Minibinder design against cob(I)yrinic acid a,c-diamide adenosyltransferase

The target is cob(I)yrinic acid a,c-diamide adenosyltransferase from Bacillota.

Target sequence: MDRRGLVLVYTGDGKGKTTAAMGLVLRAAGHDHRVLVVQFMKGQKTGEVEALRRFLPQVDVLQCGRDVFVDADNPDEIDIRLARDAFERVRLATSRGDYDLVILDELNVAVDYGLIPENAVLEMIEARDPSVSLVLTGRGASPKIQDVADLVSEVKEIKHHWRQGIPAQAGIEH

Starting minibinder: MKELTLQKKDEKTAIAWLNGKKIGENLTKEDVVKILKEEGINIVNIRDGKTGQLLMRILNHKLYTPEEIVDLVFSLAQ

Modelled complex:
Amino acid sequence: MDRRGLVLVYTGDGKGKTTAAMGLVLRAAGHDHRVLVVQFMKGQKTGEVEALRRFLPQVDVLQCGRDVFVDADNPDEIDIRLARDAFERVRLATSRGDYDLVILDELNVAVDYGLIPENAVLEMIEARDPSVSLVLTGRGASPKIQDVADLVSEVKEIKHHWRQGIPAQAGIEH
Amino acid sequence: MKELTLQKKDEKTAIAWLNGKKIGENLTKEDVVKILKEEGINIVNIRDGKTGQLLMRILNHKLYTPEEIVDLVFSLAQ
């Protein structure tokens, strides 16, 4: 009997959204589930992708984006193309049921910045194979996407070490 | 683990590195497809032809055929 896939949204301004999604990857891999991780708007190597490469090679990964600031008011055409190409591949894979769990890291930001149309995400959710679980991460999640999700968690920033002049740390922020 | 990095050189050719070692500077689209099919490639990096900046990194996935990867190399270039 096939399980029902869930749509989870991790949003908010605090640290923890990507980390929580990676915890689900670890759990799903432990159950021999098929997992795809897509990171939008990320053009730098990160510790989580390196760990997947080294220790969970059965997890498929697509990382797309440039290591530059994207101007939400006037995004470059190449940033739009990178996001939309990756999204189209996700749409096809989820409609075919190729994975049990698909992480869409920073998709919420890609939608908020206008790189990916909100309605395209809603249509993907509706058209997906019902056994596929989706995890959408990123600040500024669309209210409509939150409304269709089965779970929404907001990560609130209460305190952050940068306020004391402590710089970004390998293994914590990247 | 075999990591292939691809960068557009001009409208018909690409540069390729295998595990960081340059293996060609004038590879045709057909040459690149052959490498992707025959060399047991696990990881693909696509760099912008103009700047060399990393645009896309693909690990162990079935989302793209070799032909589609080549199309990305030439269509993503600025």
């Amino acid at each position: 009997m096939d399980r029902r896939g869930l749509v989870l949204v991790y949003t908010g301004d605090g640290k923890g959204k990507t980390t929580a999604a990676m915890g689900l990857v670890l759990r799903a891999a432990g159950h021999d589930h098929r997992v795809l991780v897509v990171q939008f708007m990320k053009g730098q190597k990160t510790g989580e992708v390196e760990a997947l490469r080294r220790f969970l090679p059965q997890v498929d990964v697509l990382q797309c984006g440039r290591d530059v600031f994207v101007d939400a008011d006037n995004p470059d055409e190449i940033d739009i193309r990178l996001a939309r190409d990756a999204f189209e591949r996700v749409r096809l894979a989820t409609s075919r049921g190729d994975y049990d769990l698909v992480i869409l890291d920073e998709l919420n930001v890609a939608v908020d910045y206008g790189l990916i149309p909100e309605n395209a995400v809603l249509e993907m959710i509706e058209a997906r194979d019902p056994s596929v679980s989706l995890v959408l991460t990123g600040r500024g999640a669309s209210p409509k996407i939150q409304d269709v999700a089965d779970l929404v968690s907001e990560v609130k920033e209460i305190k952050h070490h940068w306020r004391q002049g402590i710089p970004a740390q390998a293994g914590i922020e990247h | 683990m075999k990591e292939l990095t691809l960068q557009k050189k001009d409208e018909k050719t690409a540069i390729a590195w295998l595990n960081g070692k340059k293996i060609g500077e004038n590879l045709t689209k057909e040459d690149v497809v052959k490498i992707l099919k025959e060399e047991g490639i696990n990881i693909v990096n696509i760099r912008d032809g103009k700047t060399g900046q990393l645009l896309m990194r693909i690990l162990n996935h079935k989302l793209y055929t070799p032909e589609e990867i080549v199309d990305l190399v030439f269509s993503l270039a600025q």

All structures and outcomes here are computed predictions, not laboratory measurements.

The first candidate is Y64R. The binder's Y64, in a loop, packs against target L62 and R89 and hydrogen-bonds to target D85. The predicted outcome is a large loss of binding. The arginine forms a salt bridge with D85, but leaves L62 and brings its positive charge close to R89, a repulsion that probably offsets the new pairing.

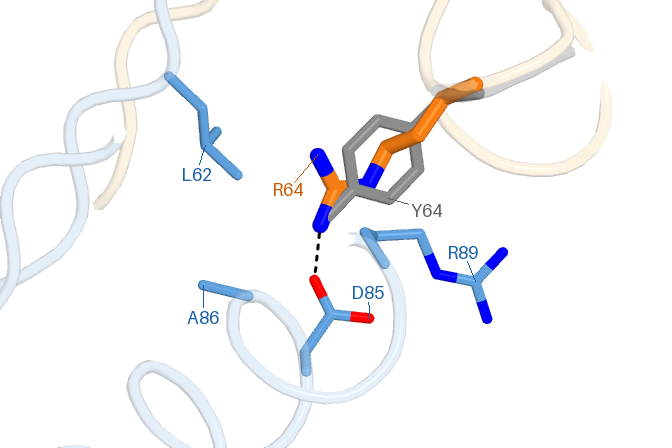
Y64R beside target L62, D85 and R89, with the old side chain gray, the new one orange and target residues blue. In every panel, a dashed line is a polar contact in that particular model; some don't hold up in repeat predictions, and the text doesn't count them.

N60Y changes a loop asparagine that hydrogen-bonds to the backbone of target P57. Benchmarked against the starting design, the variant ranks higher for predicted binding and becomes the running best. The tyrosine only grazes target D60, so the benefit may be indirect. Binder M56 now packs against target C64 and L82, and binder I58 against target L62, although binder Y64 loses its contacts with L62 and D85.

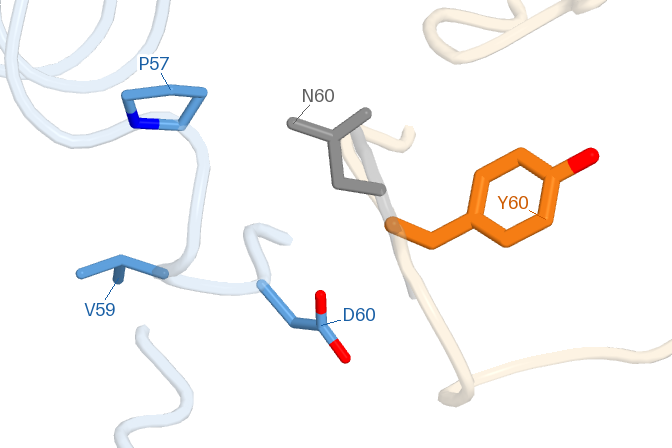
N60Y near target P57, V59 and D60.

L63F replaces a loop leucine that lies against target L36, R89 and Y99 and makes backbone hydrogen bonds to target D60 and R89. With this swap, modelled binding comes out far weaker than for the running best. The ring keeps the packing partners and adds target L62, but both hydrogen bonds go, and binder M56 and I58 lose contacts. Phenylalanine may be too bulky to sit here without displacing its neighbours.

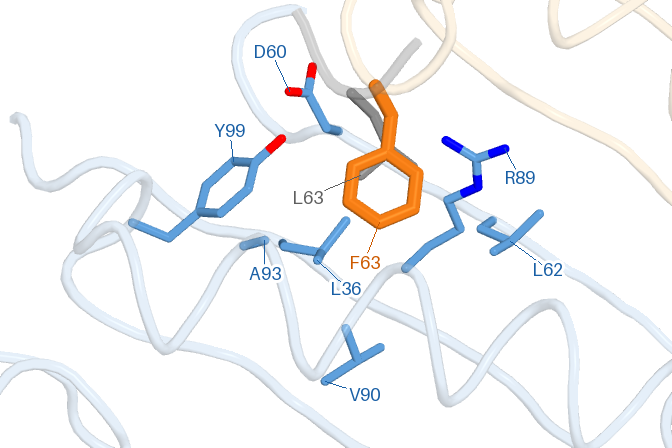
L63F among target L36, D60, L62, R89 and Y99.

L76K falls in the binder's second helix, where the leucine packs on target L82 and its backbone hydrogen-bonds to target R81. The computed outcome is a loss of binding. Lysine keeps the hydrogen bond and forms a salt bridge with target D85, but gives up L82. The hydrophobic contact appears to be worth more than an exposed charge pair.

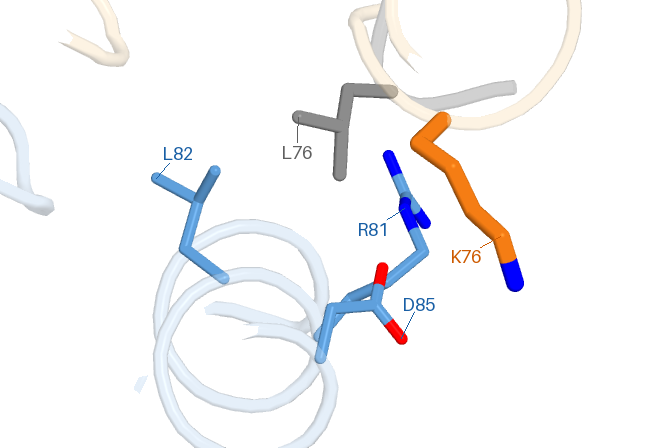
L76K beside target R81, L82 and D85.

H61D swaps a loop histidine that touches target Q58 and hydrogen-bonds to target D60 and the backbone of P57. Against the running best, this candidate ranks lower for predicted binding. All those interactions disappear, and the aspartate sits near the like charge of D60. Lost hydrogen bonds and repulsion probably both contribute.

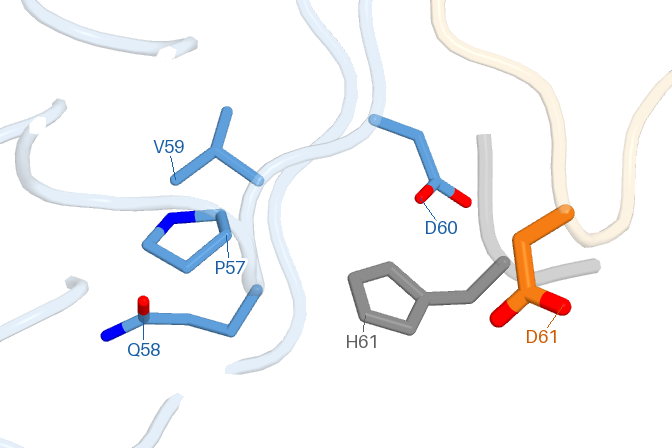
H61D next to target P57, Q58 and D60.

Y64W+E68Q changes both the tyrosine that rests on target R89 and the second-helix glutamate that forms a salt bridge with it. Binding is predicted to be much weaker than for the running best. Tryptophan packs on target L62 and R89, while glutamine still touches R89 but cannot pair with its charge. Binder H61 also loses several contacts. The missing salt bridge is a plausible cause, but the two swaps cannot be separated.

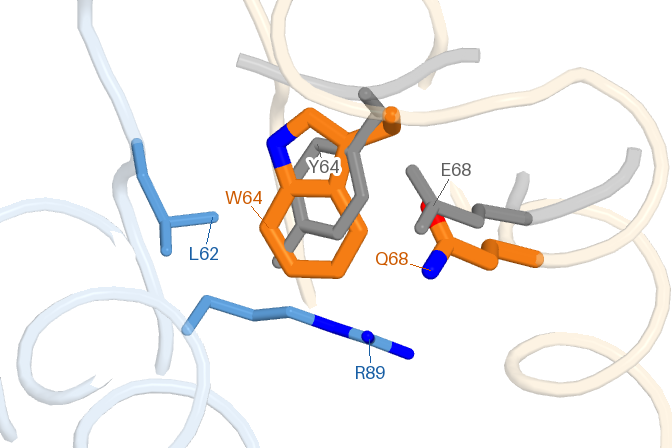
Y64W+E68Q with target L62 and R89.

Y64F removes only the hydroxyl from the binder tyrosine lying on target R89. The predicted result is a loss of binding. Phenylalanine keeps R89 and adds target L62, while binder H61 and K62 each lose a hydrogen bond. The hydroxyl has no hydrogen bond to the target in the running best, so the local contacts do not explain the preference for tyrosine.

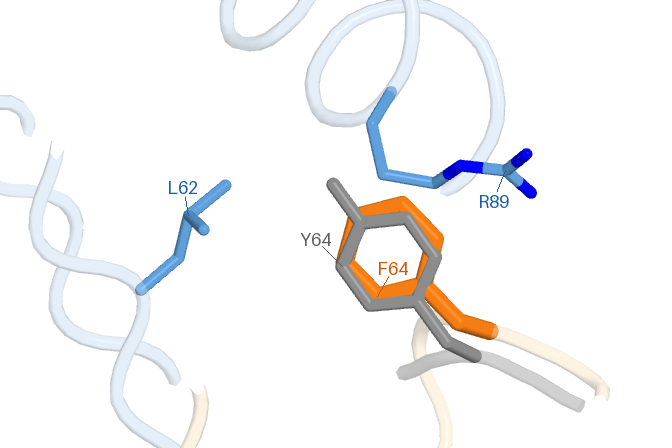
Y64F against target L62 and R89.

M1E+K62L alters the binder's first residue, which touches target P57, and a loop lysine. That lysine packs on target Y99, hydrogen-bonds to the backbone of target D98 and sits near the like charge of target R34. The variant ranks about equally with the running best for computed binding and is not carried forward. The glutamate forms a salt bridge with target R53, and the leucine keeps Y99 while shedding both the repulsion and the D98 bond. Gains and losses may cancel, or neither position may matter much.

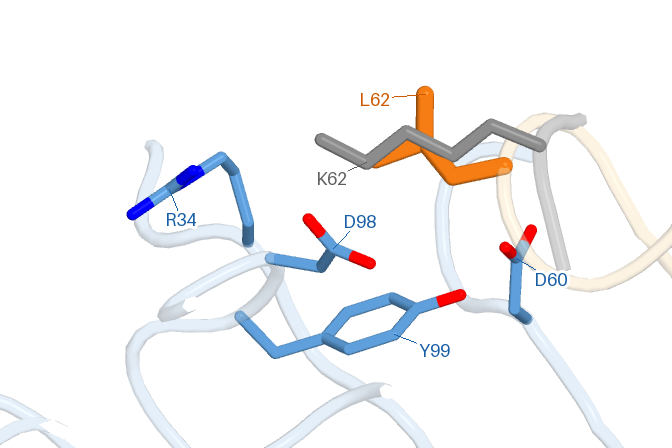
K62L near target R34, D60, D98 and Y99.

L59D lies in the binder's fifth strand, where the leucine covers target V49, R53 and V61 and pairs with the V61 backbone. Modelled binding comes out weaker than for the running best. Aspartate keeps the pairing and forms a salt bridge with R53, but loses V49, and binder H61 gives up contacts. This partly nonpolar patch probably suits a hydrophobic side chain better than a charge.

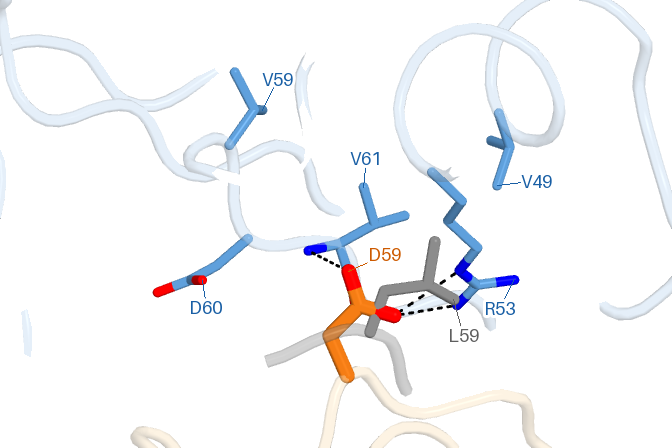
L59D beside target V49, R53 and V61.

L55Q, in the same strand, replaces a leucine that packs on target R66 and L82 and pairs with the backbone of target G65. The outcome is a predicted drop in binding. Glutamine retains G65 and L82 but no longer touches R66. Its polar amide is likely a poorer partner for the nonpolar surfaces here.

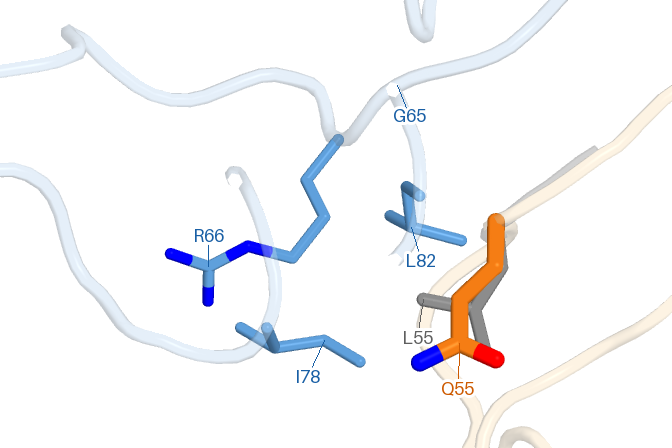
L55Q near target G65, R66 and L82.

L63R+Y64W changes adjacent loop residues, the leucine against target L36, R89 and Y99 and the tyrosine against R89. Compared with the running best, it ranks far lower for predicted binding. Arginine makes a salt bridge with target D60 but abandons L36, while tryptophan packs on target L62 and R89. Losing the hydrophobic fit at 63 may be responsible, though tryptophan could share the blame, since it also appears in the earlier Y64W+E68Q.

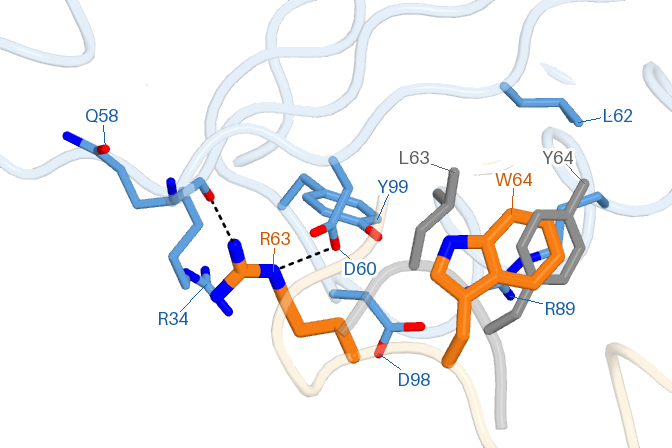
L63R+Y64W near target D60, L62, R89 and Y99, with the old binder laid onto the new pose.

R57F+S75E combines a swap in the fifth strand with one in the second helix. Binder R57 pairs with the backbone of target Q63 but lies near the positive target R53, and binder S75 only brushes target R81. Computed binding comes out stronger, and this candidate becomes the running best. Phenylalanine keeps the pairing and packs on target K45, V49 and V61, while the glutamate makes little contact with R81. Binder E3 also gains a salt bridge with K45. Trading repulsion for packing is a plausible explanation, although neither swap is tested alone here.

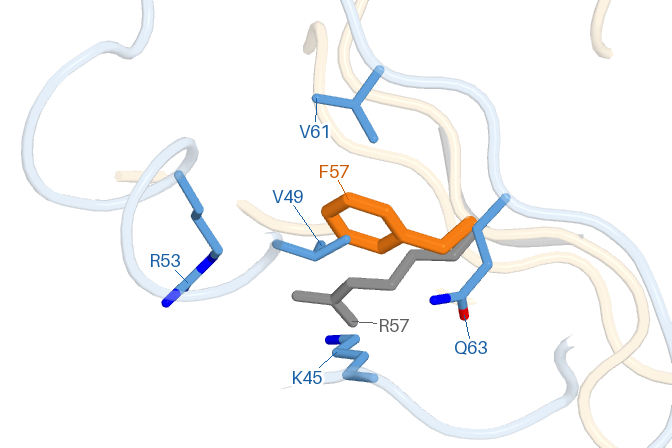
R57F among target K45, V49, R53, V61 and Q63.

Y60D+L63E puts acids in place of the binder tyrosine that grazes target D60 and the leucine now packed on target L36, L62 and R89. The predicted outcome is a large loss of binding. The variant has no reliable modelled placement, so its contacts cannot be read. Charge against the target's leucines, or repulsion from its D60, could each be at fault.

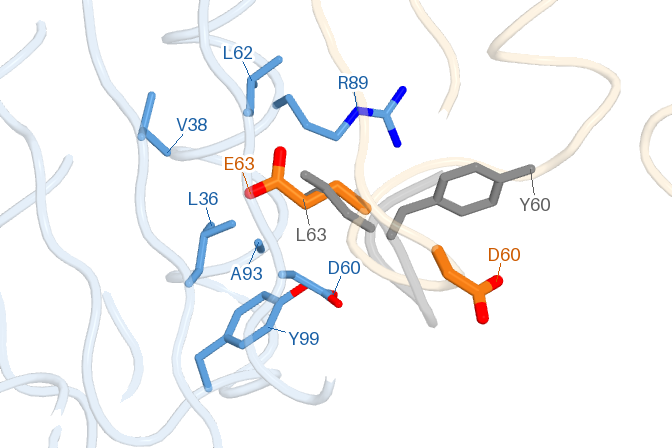
Y60D+L63E near target L36, D60, L62 and R89, with the variant laid onto the earlier design's pose.

M56L+L63D changes the strand methionine that packs on target C64 and L82, together with the same loop leucine. It ranks far below the running best for predicted binding, and again the position of the binder is uncertain. An acid at 63 is common to this candidate and the previous one, which suggests it is poorly tolerated. The effect of M56L alone is unknown.

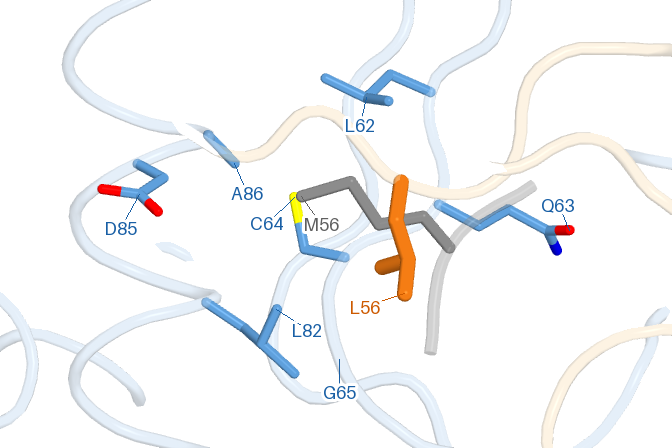
M56L near target L62, C64 and L82.

F57Q replaces the binder ring that lies on target K45, V49 and V61. With glutamine, modelled binding is far weaker than for the running best. The backbone pairing with target Q63 survives, but all the ring's packing is lost, and binder M56, I58 and L76 lose contacts too. Glutamine is uncharged like phenylalanine, so this single swap suggests that the packing matters beyond simply removing arginine's charge.

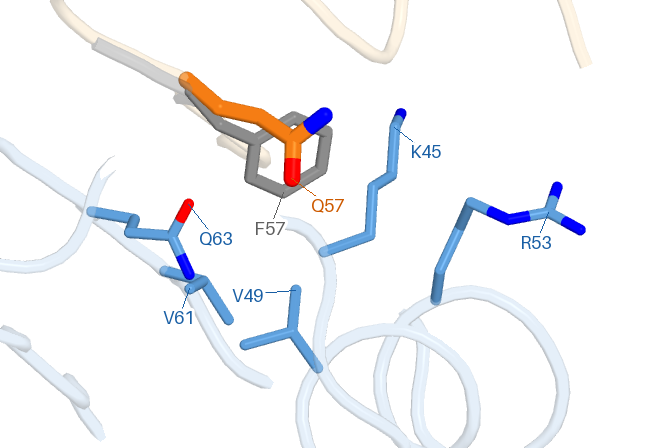
F57Q beside target K45, V49, V61 and Q63.

The best design overall carries N60Y, R57F and S75E. It is predicted to bind far better than the start, with a confidently modelled interface.

Final sequence: MKELTLQKKDEKTAIAWLNGKKIGENLTKEDVVKILKEEGINIVNIRDGKTGQLLMFILYHKLYTPEEIVDLVFELAQ

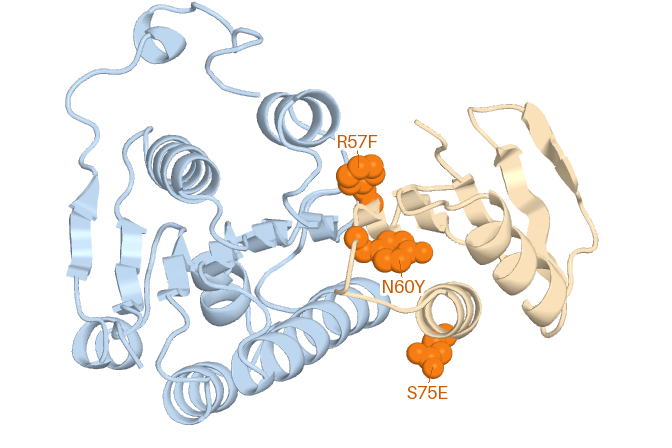
The whole final complex, with the target pale blue, the binder pale orange and side chains that differ from the start as orange spheres.

The predictions favor a binder strand whose positions 55, 57 and 59 pair with the backbone of target G65, Q63 and V61 and carry hydrophobic side chains. That means leucine at 55 by target R66 and L82, phenylalanine at 57 over target K45, V49 and V61, and leucine at 59 by target R53 and V61. Binder M56, I58 and L76 extend this packing across target C64, L62 and L82.

In the following binder loop, they favor tyrosine at 60, probably for an indirect effect, a hydrogen-bonding histidine at 61, leucine at 63 against target L36 and L62, and tyrosine at 64 on target R89. Binder E3 and E68 supply acids for the target's K45, R53 and R89, though their individual worth is untested, as is that of E75. Binder positions 1 and 62 appear more tolerant.

The swaps to avoid, by these predictions, are those that trade hydrophobic packing for a salt bridge or a polar group, put a ring or a charge at binder position 63, or bring a like charge up against target D60 or R89.